Researcher: The target is a rhodanese domain-containing protein from Kiritimatiellota, or possibly one domain of it, and the binder is a 65-residue minibinder.

Target: MTARSTINTGVAVATLALCAQFLYAAEDCSSGVCSLSSAPKASKAHNLNTFEMKAIVDSGKAVILDARSGEYDDGYRIPGAKSLNSESTPEEIAAIIPSKESPVVTYCGNLKCPASAELAKHLKALGYTNVKEYPEGIAGWREAGGDVDKVK

Starting binder: SEEEEEEEERRREFLEYFEMMKKMIIRLIKQGNEEQLRRFWDFMRENFSEEEVEEFRRRLEELLQ

Modelled complex:
Amino acid sequence: MTARSTINTGVAVATLALCAQFLYAAEDCSSGVCSLSSAPKASKAHNLNTFEMKAIVDSGKAVILDARSGEYDDGYRIPGAKSLNSESTPEEIAAIIPSKESPVVTYCGNLKCPASAELAKHLKALGYTNVKEYPEGIAGWREAGGDVDKVK
Amino acid sequence: SEEEEEEEERRREFLEYFEMMKKMIIRLIKQGNEEQLRRFWDFMRENFSEEEVEEFRRRLEELLQ
């Protein structure tokens, strides 16, 4: 086995080298203040990064809200997400969020989309006390390799 | 003891987190998405011990073989 053995050896070495680079790629930021946890608890109290969001989605412990509406709602959701927006009535919101203390995460299309923040503000004005945002939205979720569900 | 209970709970949380994340992180590695991988490893170092981060890497390497 000449060509197959040579290919396996070369591929394994190159793969390990590339994986090692990616496994260690984020070393430069550890000494600075560029991490979300270096902010005064901002990411855990208000804004989530994708990796926090993935854990929350998979846990099933929070109500996940897609704030997109109209033509911006393409029928794909971060798994388990429900649709509400800043135009939703208190009755519509109460039907989806079990209590004012329920953990809630809002998201929309991407970092430039204001609908998530608008929905979060609307919920807080109605007395919901445990509202966080996922600012990267479904675009950031997909870019990071997150699965999506198609809803009809 | 309280310390042993905390270690057991932390071990369970780590293992559950690995199972939740492994497919996403492997996909990012195969895509060569350096920016998202940098953010992931920053997040890991901020939330997990150095030993746990190294174990996470080792487990990913086993899956990539």

What is the site like?

Modeller: The binder's first two helices meet around target F51, flanked by K54, A55 and D58 on one side and A144 and G145 on another. Target F22 and L23 offer a further hydrophobic patch. All structures and outcomes here are computed, with no experimental measurement behind them.

Researcher: What does R27K do in the binder's first helix?

Modeller: Predicted binding is much stronger, and this variant becomes the baseline. The arginine only rests against target G145. In a shifted pose, lysine keeps that contact, hydrogen-bonds to the G145 backbone and forms a salt bridge with target D147. Anchoring a positive charge on this acidic loop probably explains the gain.

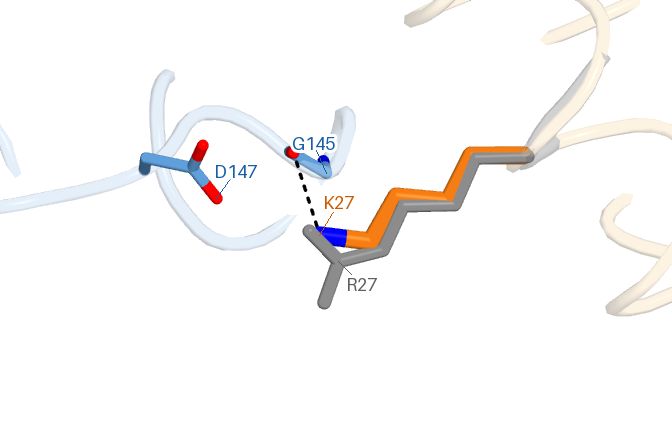
R27K beside target G145 and D147, with the old binder laid onto the new pose; the old side chain is gray, the new one orange and target residues blue. Throughout, dashed lines are the polar contacts of just the one model drawn; the discussion ignores those that don't recur across predictions.

Researcher: How about M21T+F43Y?

Modeller: It is far inferior by the score, and no reliable pose emerges. In the baseline, binder M21 lies against target F51 and K54, while binder F43, on the second helix, touches target N49, F51 and E52. Both substitutions add polarity around F51, and their effects cannot be separated.

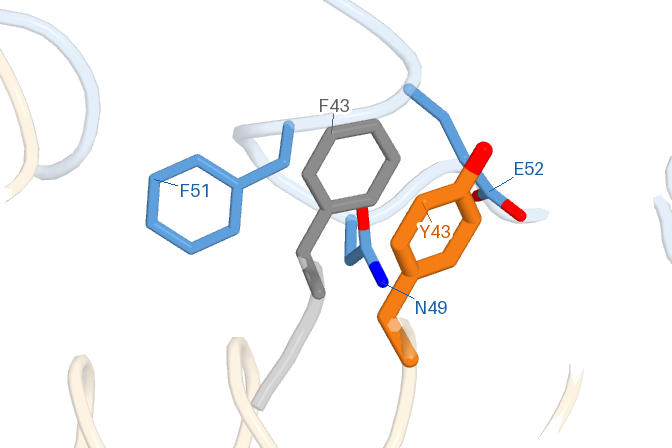
F43Y with target N49, F51 and E52.

Researcher: And M21T+K23D+F43Y?

Modeller: The predicted effect is strongly negative, again without a dependable pose. Binder K23 has no consistent contact with the target, and reversing its charge does not rescue the other two substitutions.

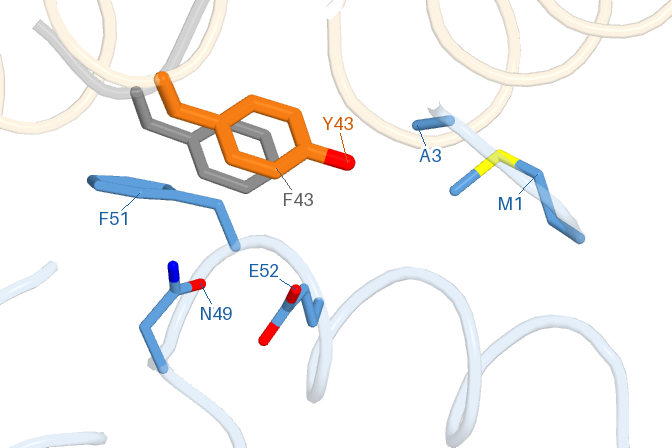
F43Y near target N49, F51 and E52, with the variant laid onto the earlier design's pose.

Researcher: What happens with M20A+Q36Y+F43Y?

Modeller: The modelled interaction gets much weaker. The binder shifts, its residue 20 keeps target D58 but loses A55, and its residue 43 loses target N49. On the second helix, Q36 touches only target A144, whereas Y36 also reaches F51 and hydrogen-bonds to E136. Those additions evidently do not guarantee a better complex, and no single substitution can be blamed.

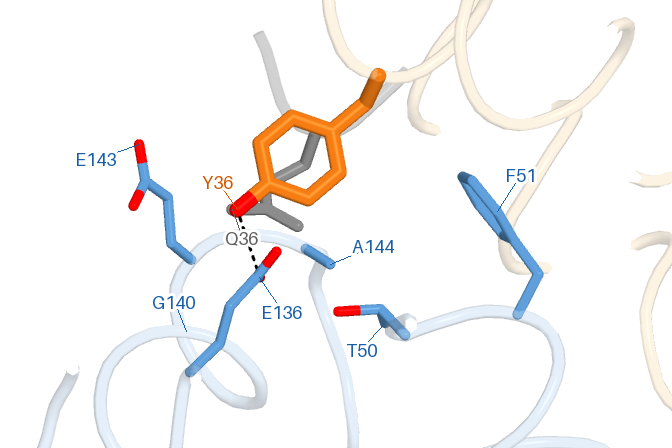
Q36Y among target F51, E136, E143 and A144.

Researcher: What about M21T+Q36Y?

Modeller: That pair is predicted to be very harmful, leaving the binder's placement uncertain. It alters the contacts of M21 with target F51 and K54, and of Q36 with target A144. Short, branched threonine may lack methionine's reach, though it never appears alone.

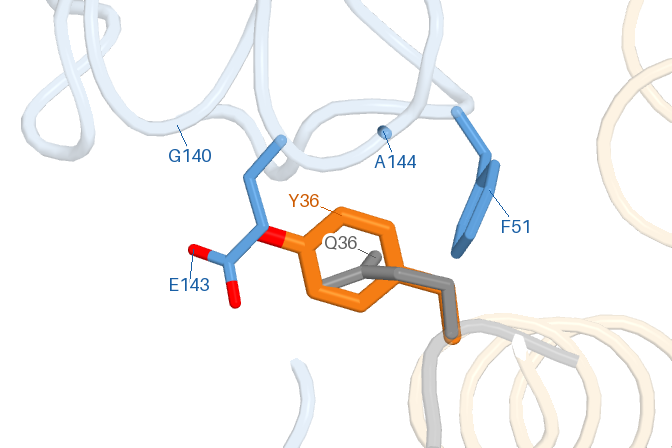
Q36Y near target F51, E143 and A144, with the variant laid onto the earlier design's pose.

Researcher: Does I25V change anything?

Modeller: Predicted binding is weaker. Binder I25, in the first helix, leans on target F51, but valine makes no lasting contact and the pose moves. Being one carbon shorter seems enough to lose touch with the ring.

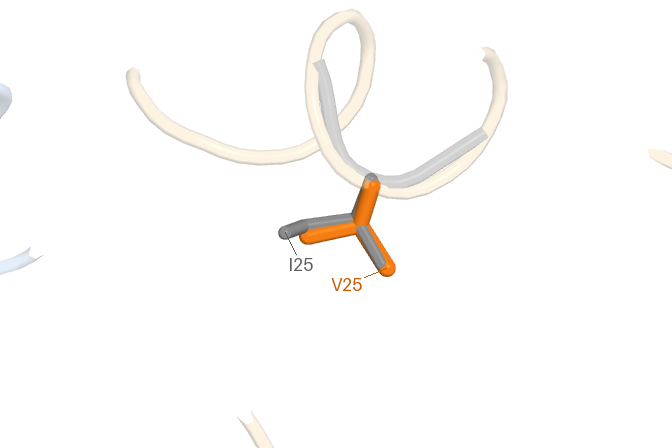
I25V, with the old binder laid onto the new pose and no target residue close enough to draw.

Researcher: How does F43L+R45A+E46M fare?

Modeller: It is far inferior by the score, with no trustworthy pose. In the baseline, binder R45 has no stable target contact and E46 only grazes target S37. That makes losing the F43 ring beside target F51 the likeliest cause, though it is not isolated.

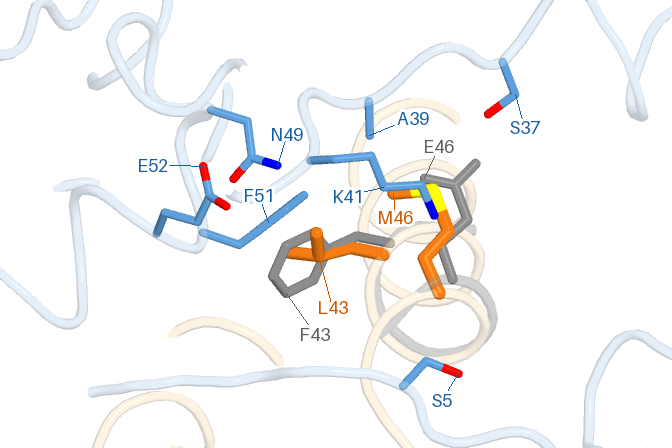
F43L and E46M near target S37, N49, F51 and E52, with the variant laid onto the earlier design's pose.

Researcher: And Y17F+M21V+Q36N?

Modeller: The predicted effect is heavily negative, and the complex has no well-defined arrangement. Binder Y17, in the first helix, normally touches target A55. The other substitutions shorten side chains that reach target F51, K54 and A144. Valine is nonpolar, so if position 21 is responsible, hydrophobicity alone is not enough there.

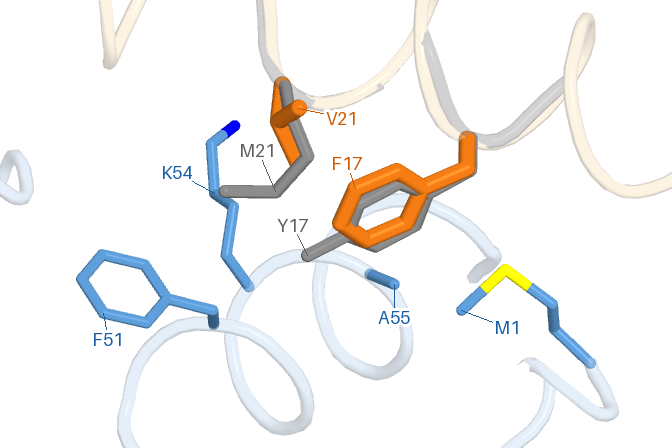
Y17F and M21V near target F51, K54 and A55, with the variant laid onto the earlier design's pose.

Researcher: What comes of L28I+L64M?

Modeller: The modelled interaction gets weaker. Binder L28 sits on target A144, and isoleucine keeps that contact while adding F51, but the pose shifts and binder Y17 leaves target A55. Position 64, in the third helix, has no steady target contact either way. The local gain may come at the expense of the wider fit.

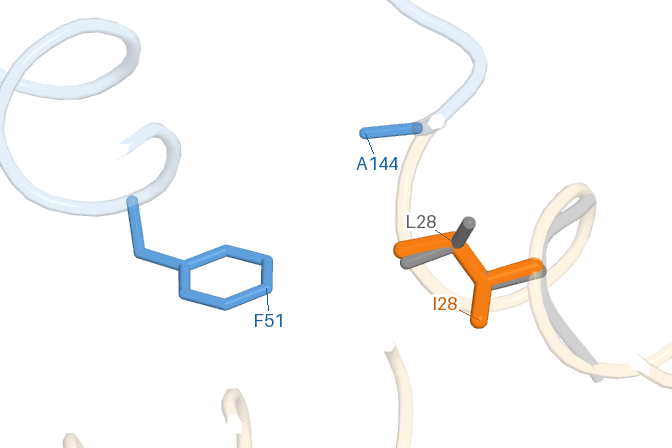
L28I beside target F51 and A144, with the old binder laid onto the new pose.

Researcher: What about Y17H+F43K+E50Q?

Modeller: Predicted binding is far weaker, and no convincing pose is found. Binder E50 is not a regular contact, but Y17 covers target A55 and F43 borders target F51. Lysine might seem suited to nearby target E52, yet it replaces an aromatic ring with a charge beside a hydrophobic surface, a plausible cost.

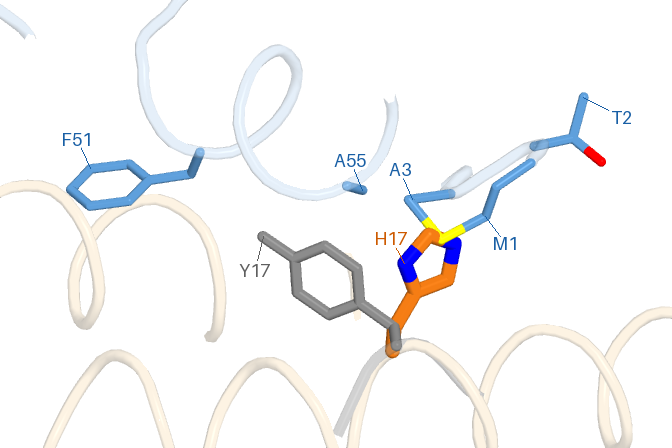
Y17H near target F51 and A55, with the variant laid onto the earlier design's pose.

Researcher: How does Y17F+M20A do?

Modeller: It is far superior by the score and becomes the baseline, carrying K27 along. Binder F17 keeps tyrosine's contact with target A55. Binder A20 gives up A55, stays against target D58 and gains a backbone hydrogen bond to target K54. The pose shifts, bringing binder M24 onto target A144. Less bulk may let the helix settle closer, but both substitutions also occur in poor variants, so neither earns the credit alone.

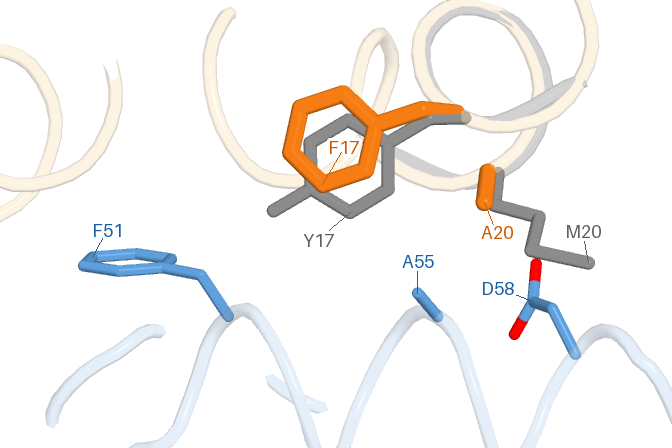
M20A and Y17F near target F51, A55 and D58, with the old binder laid onto the new pose.

Researcher: And A20I+K27R+I29V?

Modeller: The predicted effect is strongly negative. Binder I20 touches target K54, A55 and D58 but lacks alanine's backbone hydrogen bond. V29 loses the contacts isoleucine makes with target C19, F22 and L23, and in the shifted pose binder Q36 leaves target E143. Arginine here keeps lysine's bonds to target G145 and D147, so the contacts point more toward positions 20 and 29.

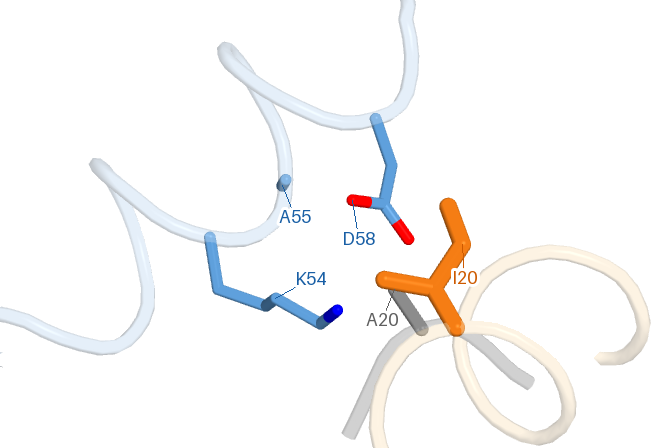
A20I with target K54, A55 and D58.

Researcher: What does K27E+R39L do?

Modeller: It is predicted to be very harmful, with no credible pose. Binder K27 pairs with target D147, while binder R39, on the second helix, lies on target F51 and pairs with E136. Neither replacement can make those salt bridges, and glutamate would probably repel D147.

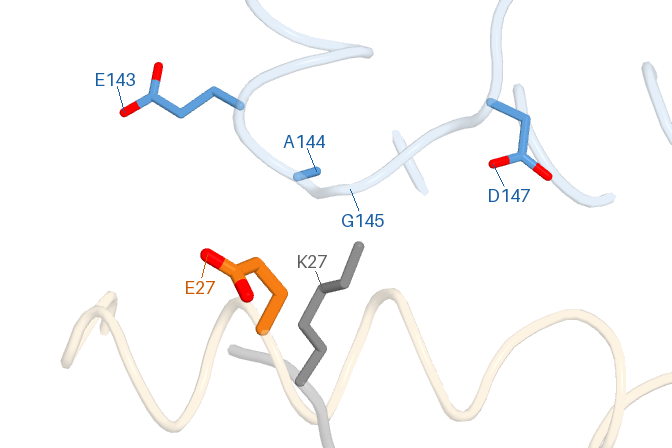
K27E near target E143, A144, G145 and D147.

Researcher: How about M21H+E46D?

Modeller: The modelled interaction gets far weaker, and the pose is unresolved. Binder E46 merely brushes target S37, whereas M21 now nestles among target F51, K54 and A55. Histidine's rigid, polar ring is probably a poor substitute for a flexible nonpolar chain there.

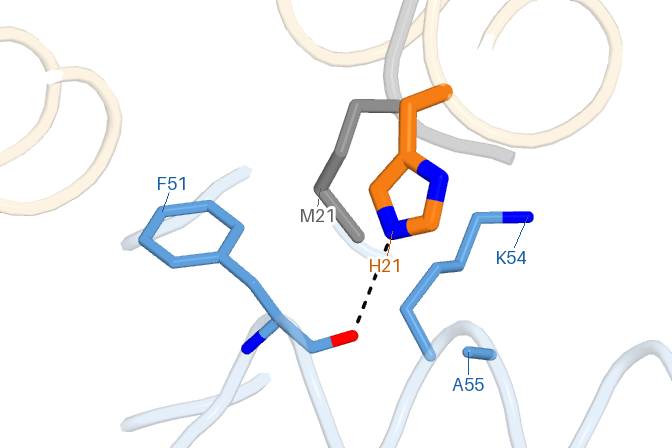
M21H with target F51, K54 and A55.

Researcher: What about L28I on its own?

Modeller: Predicted binding is much weaker. Binder residue 28 trades target A144 for F51, and as the pose moves, binder M24 gains target T50 while Q36 loses target E143. Leucine and isoleucine are isomers, so shape seems to matter: branching next to the backbone may disturb how this helix sits.

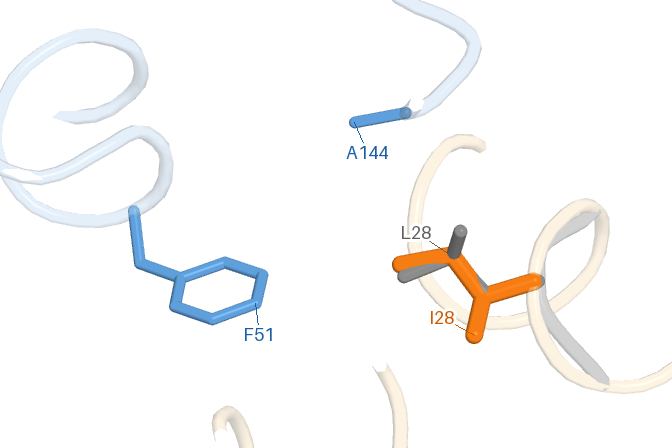
L28I beside target F51 and A144, with the old binder laid onto the new pose.

Researcher: And M21D+L28I+D42N?

Modeller: It is far inferior by the score and yields no reliable pose. Binder D42 has no persistent target contact, and L28I is already unfavorable alone. Aspartate at 21 would put a charge against target F51 and A55, which nearby K54 may not offset.

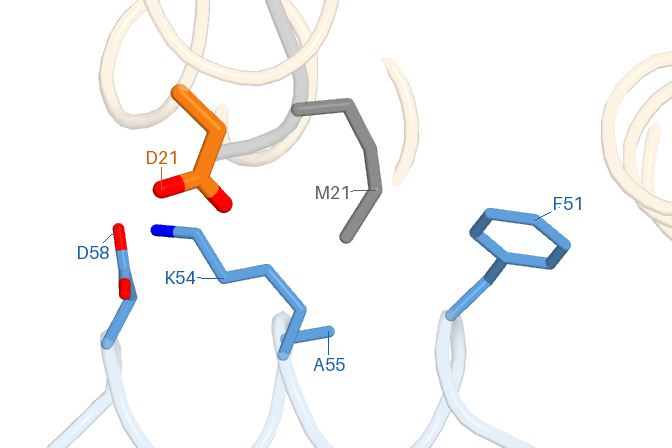
M21D near target F51, K54, A55 and D58, with the variant laid onto the earlier design's pose.

Researcher: What happens with E35K+Q36Y+F43Y?

Modeller: The predicted effect is positive, and this variant becomes the baseline. Binder E35 has no steady partner, but K35 forms a salt bridge with target E143. Y36 keeps glutamine's contacts with target E143 and A144 and adds a hydrogen bond to E136. Y43 retains target N49, F51 and E52, and a pose shift brings binder M24 onto target T50. The new polar bonds plausibly help, though none is isolated. Both tyrosines also appear in poor variants, so their value may depend on their surroundings.

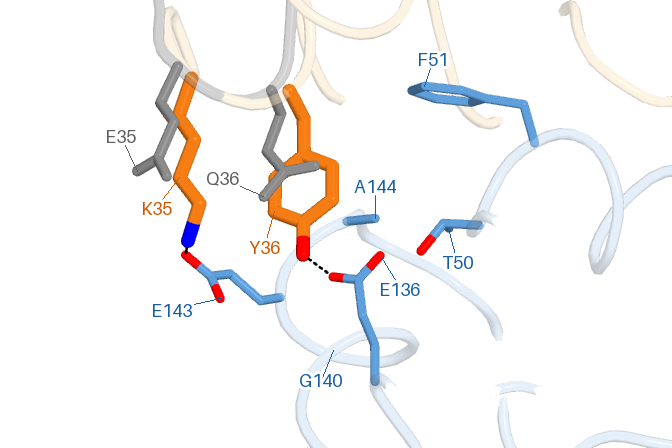
Q36Y and E35K near target F51, E136, E143 and A144.

Researcher: Which design is best overall?

Modeller: That last one, which combines Y17F+M20A+R27K+E35K+Q36Y+F43Y. It is far superior to the start by the score, and its interface is confidently predicted.

Final binder: SEEEEEEEERRREFLEFFEAMKKMIIKLIKQGNEKYLRRFWDYMRENFSEEEVEEFRRRLEELLQ

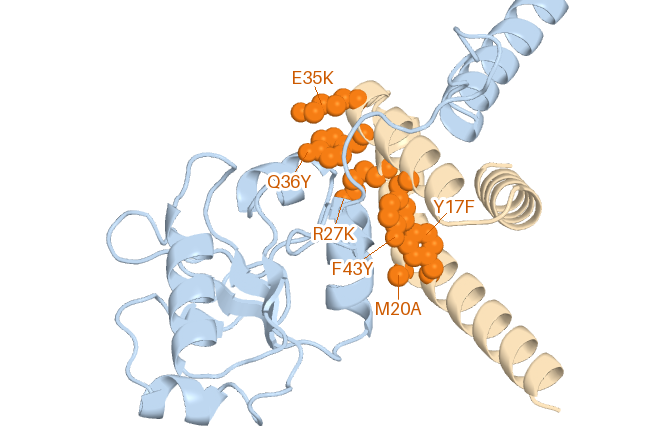
The whole final complex, with the target pale blue, the binder pale orange and side chains that differ from the start as orange spheres.

Researcher: So what does this target want from a binder?

Modeller: The predictions favor a nonpolar cradle for target F51, built from binder M21, M24, I25, F40 and an aromatic ring at 43, with L28 on target A144. They favor a small residue at 20, paired with F17, where the helix passes target K54 and D58. Binder I29, L37, W41 and the third helix cover the patch at target F22 and L23.

Around that core, they favor positive side chains facing the target's acids: binder K27 to D147, K35 to E143 and R39 to E136, with Y36 also hydrogen-bonding to E136.

They disfavor shortening I25 or changing L28 to isoleucine. On evidence from combined substitutions, they also argue against replacing M21, removing the ring at 43, enlarging A20 while trimming I29, and giving up the positive charges at 27 and 39.